User: The target is a bacterial iron-binding zinc finger CDGSH type domain-containing protein.

Target sequence: MTPVVEIKVRDHGPYKVTGPVRLIDAEGNTFDVGDGPIALCRCGWSKTKPFCDRTHREEGFESCERASD

Starting antibody Fv, numbered sequentially along each chain: VH: QVQLQQSGPRLVRPSQTLSLTCAISGDSLTRLFILWSWIRQSPSRGLEWLGRTEYLTRWQNDYAVSVKSRITVNPDTSRNQFTLQLNSVTPEDTALYYCARLEDDDDSISPAYWGQGTLVTVSS VL: QSALTQPASVSGSPGQSITISCTGTSSDVGRSNYFSWYQQHPDKAPKVLLYDTSKRESGVSSRFSGSKSGNTASLTISGLQAEDQADYHCSSLAKKNQYVFGGGTKLTVL

Here is the predicted structure of the unmutated complex.
């Protein structure tokens, strides 16, 4: 059984990725993300891309996504 | 059960650095979306949030504008604790200092756990 | 000066309902829906009652309720009891990731 990776689209905020993942840059090199959940920028304004740094709150990012839409 | 245990000196002389430690049990310092914060309370100023450290796969810090030139909040993952350093203190920094675990649940901040408090006096 | 304005004191009799207001003092404060309320008895740390404007923390009585209109949040305590006599603090998220507190309200139960 392969564990399911969960990606939660947080309201007004980052993606929360839970489960075993390897995050790779465009050249195939792996980011060091540790063993726990990771927070990926969704707003596009993080100064530590691809990771969240709370710039979404500072800039007032608004996005509430629902799968039923 | 999450508990926050504070330690540090209760008397600090003016111009010195106030240093406090908050040890965490029942949770991990590297849990996402937790603002590991310092808050102080005085009769003249009420409650003041001073700053936080947060693990967002990379460590992020934010500090209150009023103290940001003098404050540092540092995580210590090996001891599962975080510290406050407030430089160049004056008697106006005399207050009851709390550490706090503030959880950011879907863009709401829900403070759930507070340390026991440390009364720090800044005096000659 | 606090970024959130609360009345300095409020009083009520047992069994009555009271409301404590909390208003952002600039366009940068309270524009989000994320207000919290804390109860503080003498010589104790503040204890969270409500977060996200109206959500009760686990174990908090349904006598405590919260609402928001514009940048003003309200804490309502129904069926006042003597144990409700305490200081009450509001907080909110402000711009630039600043967390701010109100000046506090002393509730006296007569």
């Amino acid at each position: 059984m392969t564990p399911v990776v969960e990606i939660k689209v947080r309201d007004h905020g980052p993606y929360k990725v839970t489960g075993p993942v390897r995050l790779i840059d465009a050249e195939g090199n792996t980011f060091d993300v540790g063993d726990g959940p990771i927070a990926l920028c969704r707003c596009g304004w993080s100064k530590t891309k691809p990771f969240c740094d709370r710039t979404h709150r500072e800039e007032g990012f608004e996005s509430c996504e629902r799968a039923s839409d | 059960q999450v508990q926050l245990q504070q330690s540090g000196p209760r008397l600090v002389r003016p111009s010195q650095t106030l240093s406090l430690t908050c040890a965490i049990s029942g949770d991990s310092l590297t849990r996402l979306f937790i603002l590991w914060s310092w808050i102080r309370q005085s009769p003249s100023r009420g409650l003041e949030w001073l700053g936080r450290t947060e693990y967002l796969t990379r460590w992020q810090n934010d500090y209150a504008v009023s103290v940001k030139s003098r404050i540092t909040v540092n995580p210590d993952t090996s001891r599962n604790q975080f510290t406050l350093q407030l430089n160049s203190v004056t008697p106006e920094d005399t207050a009851l200092y709390y550490c706090a675990r503030l959880e950011d649940d879907d863009d709401s901040i829900s403070p759930a756990y507070w340390g026991q408090g440390t009364l720090v006096t800044v005096s000659s | 000066q606090s970024a959130l304005t609360q009345p300095a004191s409020v009083s009520g009799s047992p069994g009555q309902s009271i409301t404590i207001s909390c208003t952002g003092t600039s366009s940068d404060v309270g524009r989000s829906n994320y207000f919290s309320w804390y109860q503080q008895h003498p010589d104790k740390a503040p204890k969270v009652l409500l977060y996200d404007t109206s959500k009760r923390e686990s174990g908090v009585s349904s006598r405590f309720s919260g609402s928001k209109s514009g940048n003003t949040a309200s804490l309502t305590i129904s069926g006042l009891q003597a144990e409700d006599q305490a200081d009450y603090h509001c907080s909110s998220l402000a711009k630039k990731n600043q967390y701010v507190f109100g000046g506090g309200t002393k509730l006296t139960v007569l």

Expert: All structures and binding effects described here are computed predictions, not experimental measurements.

User: What does glutamate in place of heavy Asp106 do?

Expert: It is predicted to be tolerated, with no real gain, so the starting design stays. The longer CDR-H3 side chain keeps the salt bridges to target Lys8 and Arg10, leans against Arg10 and hydrogen-bonds to the backbone of target Asp11. Approaching that residue's negative charge may cancel the benefit.

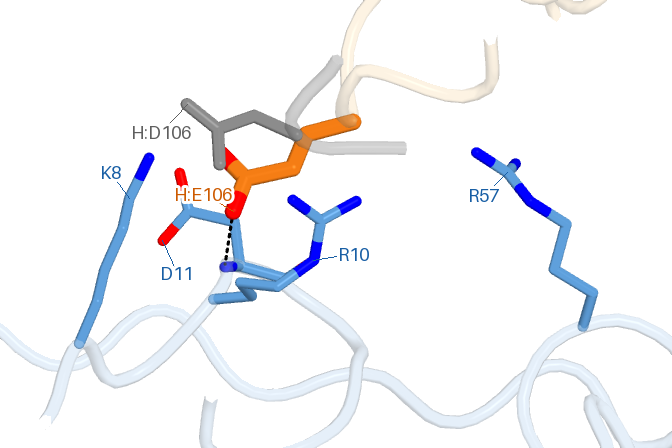
Glutamate (orange) in place of heavy Asp106 (gray), with target Lys8, Arg10 and Asp11 (blue). Here and below, any dashes link polar atoms that lie close in one sampled model; the text follows the consensus of the predictions, so the two can differ.

User: And phenylalanine in place of heavy Leu32?

Expert: This variant is predicted to bind more weakly. The CDR-H1 leucine rests against target Pro37 and Ile38, whereas the ring keeps only Ile38. Its bulk may disturb other contacts, since heavy Phe33 leaves target Pro14 and heavy Thr57 loses its hydrogen bond to the backbone of target Ala39.

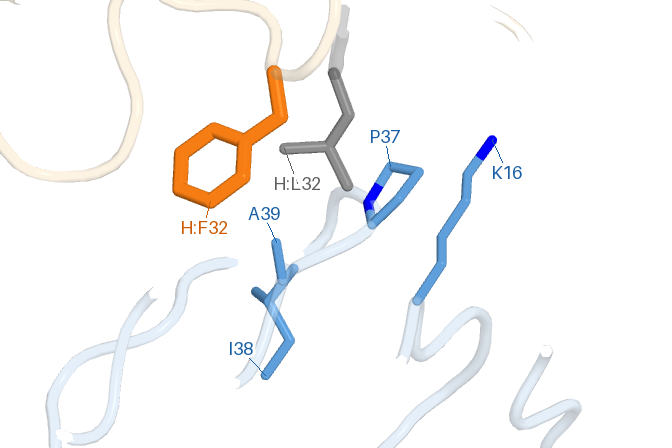
Phenylalanine in place of heavy Leu32, with target Pro37 and Ile38.

User: What about leucine in place of heavy Tyr55, with isoleucine in place of heavy Arg58?

Expert: These CDR-H2 substitutions are predicted to diminish binding. Position 55 has little contact either way. Position 58 exchanges a hydrogen bond to the backbone of target Asp32 and packing against Phe51 for contact with Thr48, plausibly a poor trade, though neither substitution is isolated.

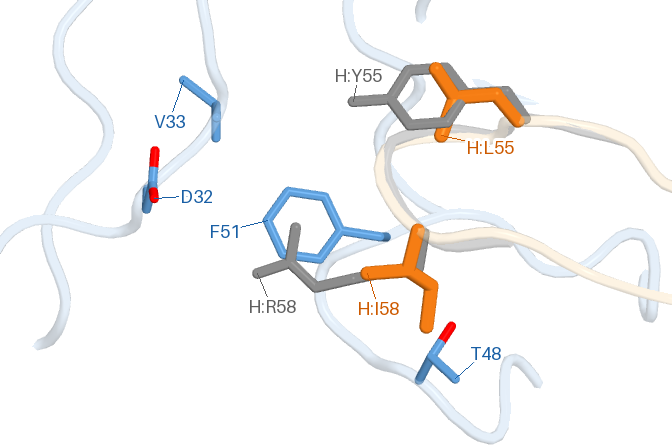
Leucine and isoleucine in place of heavy Tyr55 and Arg58, with target Asp32, Val33, Thr48 and Phe51.

User: How about isoleucine in place of heavy Leu32, with histidine in place of heavy Thr57?

Expert: The pair is predicted to stabilize the complex, giving the best design so far. Isoleucine holds target Pro37 and Ile38 and adds Lys16. Histidine, in CDR-H2, keeps target Phe51 but gives up Val33, Ile38 and the Ala39 hydrogen bond. Elsewhere, light Arg31 gains a salt bridge to target Glu62. These mixed changes do not reveal which substitution helps.

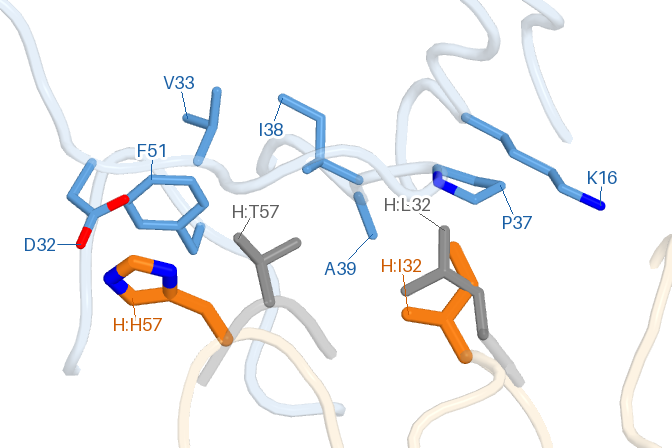
Isoleucine and histidine in place of heavy Leu32 and Thr57, with target Lys16, Pro37, Ile38 and Phe51.

User: From there, what about phenylalanine in place of heavy Arg58 and serine in place of heavy Asp107?

Expert: Predicted binding is about the same, and neither is kept. Phenylalanine touches target Thr48 as arginine does, while serine drops a salt bridge to target Arg57. That bridge may be dispensable, unless the ring compensates.

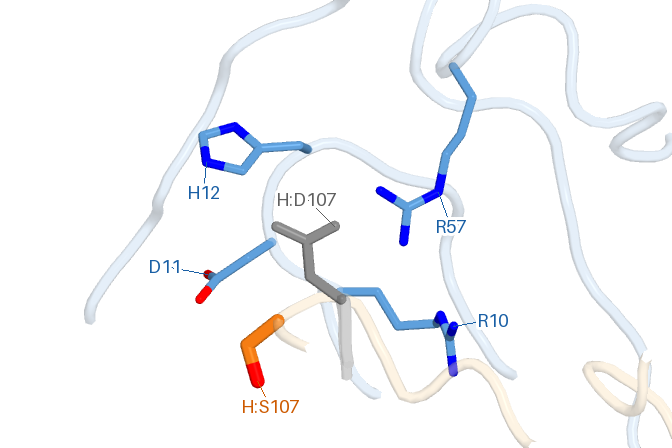
Serine in place of heavy Asp107, with target His12 and Arg57.

User: And phenylalanine in place of heavy Gln60?

Expert: This variant is expected to be a stronger binder and is carried forward. The CDR-H2 glutamine lies against target Asp53, while the ring also reaches Arg54, perhaps because a flat aromatic face suits arginine. Heavy Glu54 also gains a salt bridge to target Arg57.

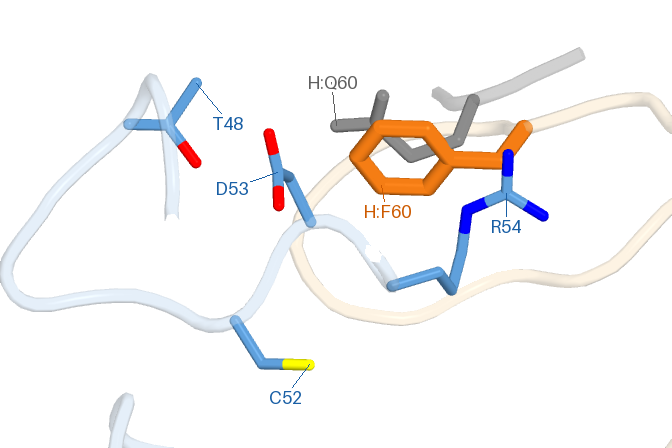
Phenylalanine in place of heavy Gln60, with target Asp53 and Arg54.

User: What happens with aspartate in place of heavy Glu54 and glutamate in place of heavy Asp104?

Expert: Together they are predicted to destabilize the complex. The shortened acid at 54 keeps target Arg54 but loses Arg57. The lengthened one at 104, in CDR-H3, moves a salt bridge from target Arg10 to Arg54. Charge is unchanged, which suggests that reach matters.

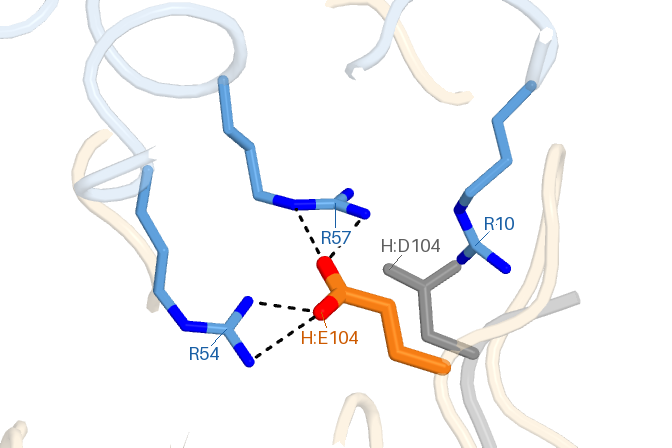
Glutamate in place of heavy Asp104, with target Arg10, Arg54 and Arg57.

User: What about valine in place of heavy Leu35?

Expert: It is predicted to be severely damaging. The CDR-H1 leucine only grazes target Arg57, and valine only grazes Arg54, so direct contacts do not explain this. Leucine may support its neighbours: without it, heavy Ile32, Phe33 and Glu54 lose target Lys16, Pro14 and Arg57, respectively.

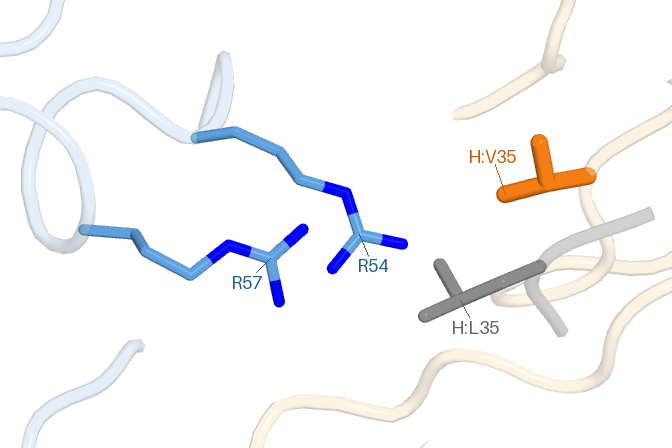
Valine in place of heavy Leu35, with target Arg54 and Arg57.

User: And threonine in place of heavy Leu56?

Expert: The variant is expected to be a weaker binder. This CDR-H2 leucine sits against target Cys52 and Arg54. Threonine keeps the arginine contact but meets the cysteine through a hydrogen bond to its backbone, which apparently does not repay the lost nonpolar packing.

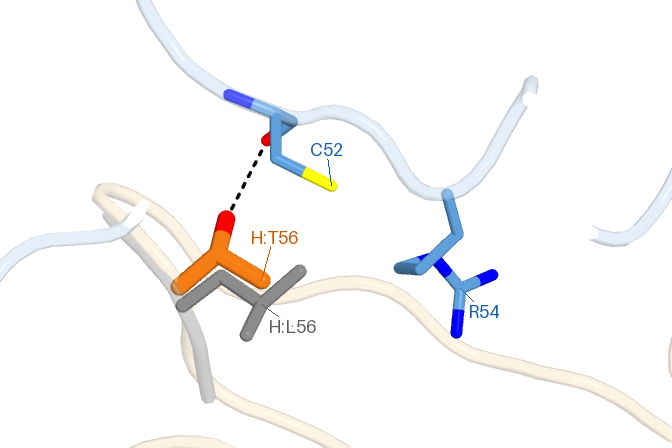
Threonine in place of heavy Leu56, with target Cys52 and Arg54.

User: How does leucine in place of heavy His57 fare, with asparagine in place of light Arg31?

Expert: The combination is predicted to diminish binding. In the best design so far, histidine hydrogen-bonds to target Thr48 and the Cys52 backbone while touching Phe51. Leucine's side chain cannot form such bonds and keeps only Phe51. That is the likelier cause, as light position 31, in CDR-L1, has no lasting contact before or after.

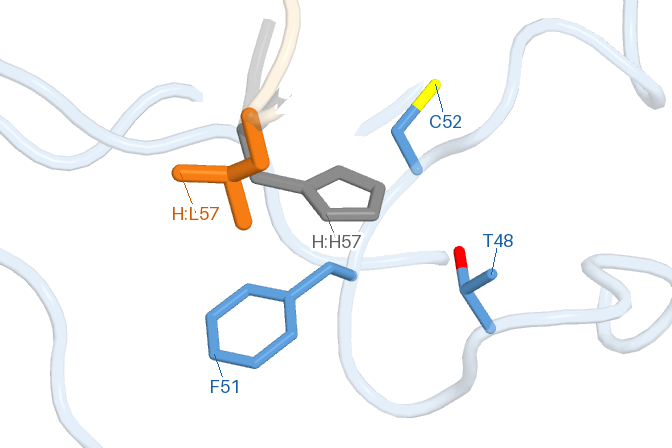
Leucine in place of heavy His57, with target Thr48, Phe51 and Cys52.

User: What about histidine in place of heavy Phe60 and glycine in place of heavy Asp104?

Expert: This variant is predicted to bind far more weakly. Histidine preserves the packing against target Asp53 and Arg54, but glycine forfeits the salt bridges to Arg10 and Arg57 and a backbone hydrogen bond to Arg10. The missing acid is the main suspect, although heavy His57 also loses its hydrogen bonds.

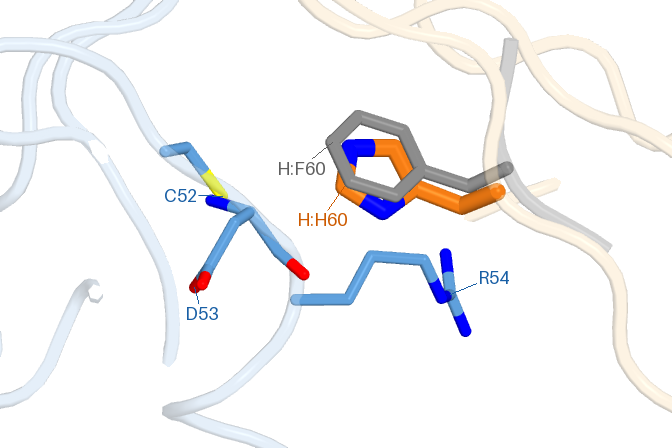
Histidine in place of heavy Phe60, with target Asp53 and Arg54.

User: And aspartate in place of heavy Phe60, with arginine in place of heavy Asp104?

Expert: They are predicted to destabilize the complex greatly. Both positions disengage, and the antibody shifts on the target. Repulsion is plausible at either site, since an acid replaces the ring beside target Asp53 and a positive charge replaces the partner of target Arg10 and Arg57.

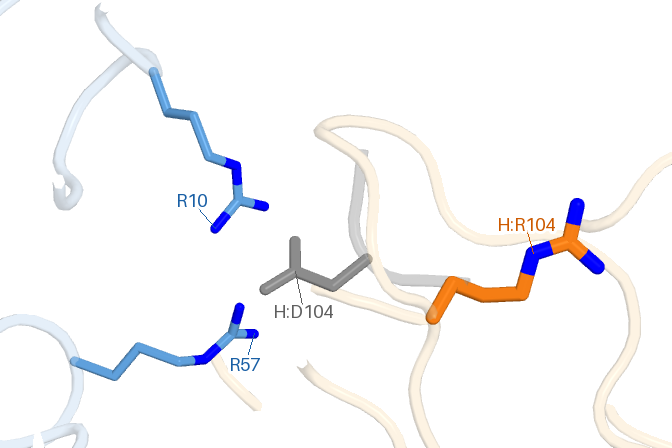
Arginine in place of heavy Asp104, with target Arg10 and Arg57.

User: What does methionine in place of heavy Phe33 do, with glutamine in place of light Arg31?

Expert: The pair is predicted to be highly damaging. The CDR-H1 ring spans target Arg10, Pro14, Lys16 and Ala39, and flexible methionine misses the proline and alanine. Light position 31 stays unengaged, so the lost ring is probably responsible.

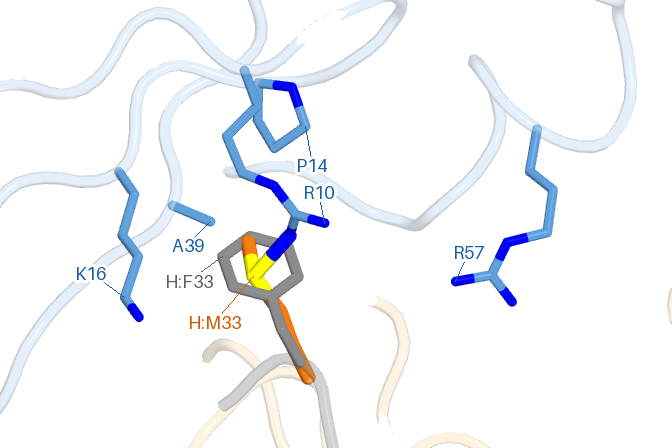
Methionine in place of heavy Phe33, with target Arg10, Pro14, Lys16 and Ala39.

User: How about glutamine in place of heavy Asp104 and tyrosine in place of light Arg31?

Expert: A weaker binder is expected. Neutral glutamine hydrogen-bonds to target Arg57 but cannot reproduce aspartate's salt bridges to Arg10 and Arg57. Tyrosine newly reaches target Gly60, seemingly too little to offset the lost charge pairing.

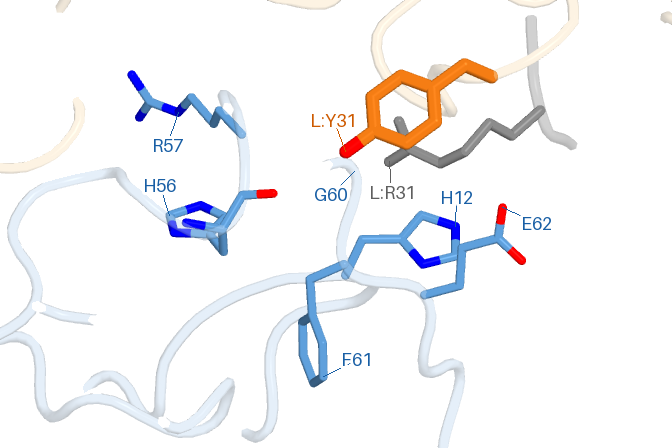
Tyrosine in place of light Arg31, with target Arg57, Gly60 and Glu62.

User: What about glutamate in place of heavy Asp106, together with glutamate in place of light Leu93?

Expert: These substitutions are predicted to boost binding, and both join the best design so far. In CDR-L3, an unengaged leucine gives way to an acid that pairs with target Arg57. Heavy Glu106 keeps target Lys8 and adds a salt bridge to Arg10 and a backbone hydrogen bond to Arg57. Its earlier neutral result hints that light Glu93 matters more, but the background differs, so the credit is uncertain.

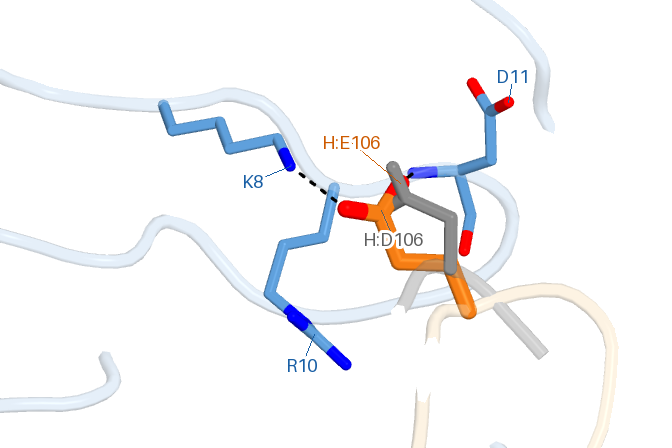
Glutamate in place of heavy Asp106, with target Lys8, Arg10 and Asp11.

User: And methionine in place of heavy Phe33, with phenylalanine in place of light Asn97?

Expert: This variant is predicted to bind much more weakly. The new CDR-L3 ring settles against target Arg54, Arg57 and Glu58, a patch that asparagine merely brushes. Methionine, however, again loses target Pro14 and Ala39, strengthening the inference that heavy position 33 needs its ring.

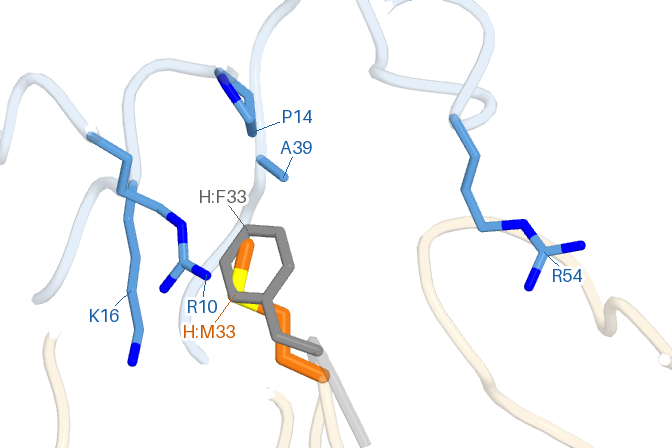
Methionine in place of heavy Phe33, with target Arg10, Pro14, Lys16 and Ala39.

User: What happens with threonine in place of heavy Arg52 and isoleucine in place of heavy Glu54?

Expert: This CDR-H2 pair is predicted to be damaging. Threonine removes a positive charge near target Arg54, but isoleucine reduces a salt bridge with that arginine to simple packing. The lost attraction may outweigh any relief from repulsion.

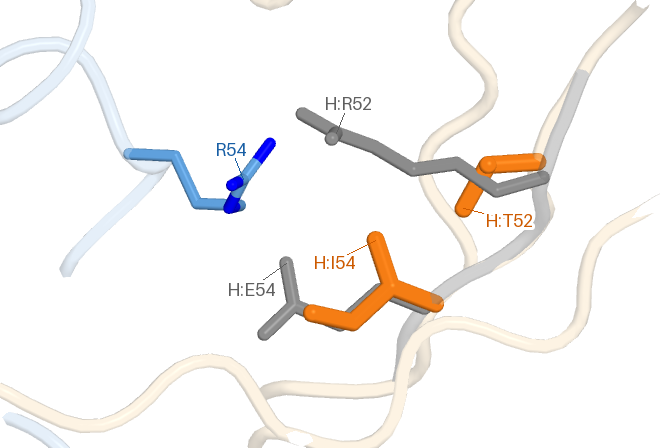
Threonine and isoleucine in place of heavy Arg52 and Glu54, with target Arg54.

User: And tryptophan in place of light Arg31?

Expert: It is predicted to be tolerated without improving binding, and is not kept. Tryptophan lies against target Gly60, which arginine only skims, so extra packing here appears to be worth little.

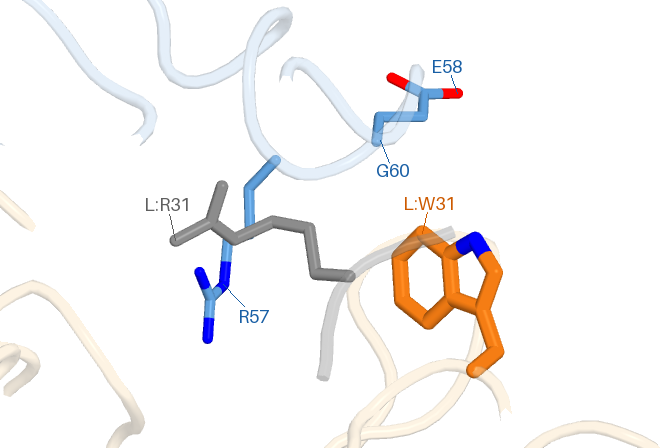
Tryptophan in place of light Arg31, with the old binder laid onto the new pose beside target Arg57, Glu58 and Gly60.

User: Which design is best overall?

Expert: It carries heavy Ile32, His57, Phe60 and Glu106 with light Glu93, and is predicted to bind far more tightly than the start, with a confidently modelled interface.

Its sequence: VH: QVQLQQSGPRLVRPSQTLSLTCAISGDSLTRIFILWSWIRQSPSRGLEWLGRTEYLHRWFNDYAVSVKSRITVNPDTSRNQFTLQLNSVTPEDTALYYCARLEDDEDSISPAYWGQGTLVTVSS VL: QSALTQPASVSGSPGQSITISCTGTSSDVGRSNYFSWYQQHPDKAPKVLLYDTSKRESGVSSRFSGSKSGNTASLTISGLQAEDQADYHCSSEAKKNQYVFGGGTKLTVL

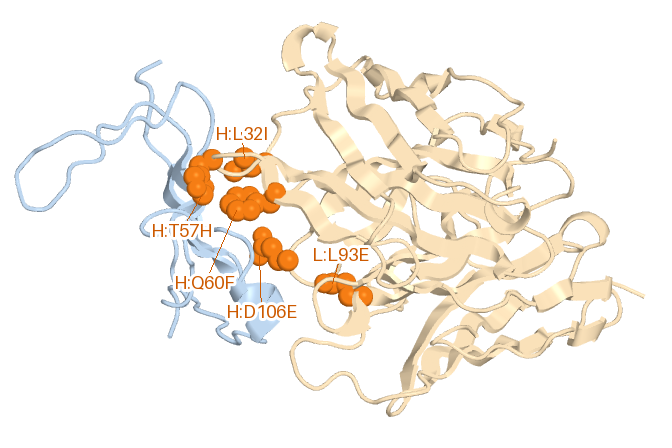
The whole final complex, with the target pale blue, the binder pale orange and side chains that differ from the start as orange spheres.

User: What does this target want from a binder?

Expert: The predictions favor acids of suitable length facing target Lys8, Arg10, Arg54 and Arg57, supplied by heavy Glu54, Asp104 and Glu106 and light Glu93. Around them, they favor aromatic rings at heavy 33, over target Pro14 and Ala39, and at heavy 60, beside target Asp53. Isoleucine suits heavy 32, leucine suits heavy 35 and 56, and histidine at heavy 57 combines packing with a hydrogen bond to target Thr48.

They disfavor a bulky ring at heavy 32 and smaller side chains at heavy 35 or 56. Every variant replacing heavy Phe33, Glu54 or Asp104 is also predicted to bind more weakly, though always alongside a second substitution, so those residues are best left in place.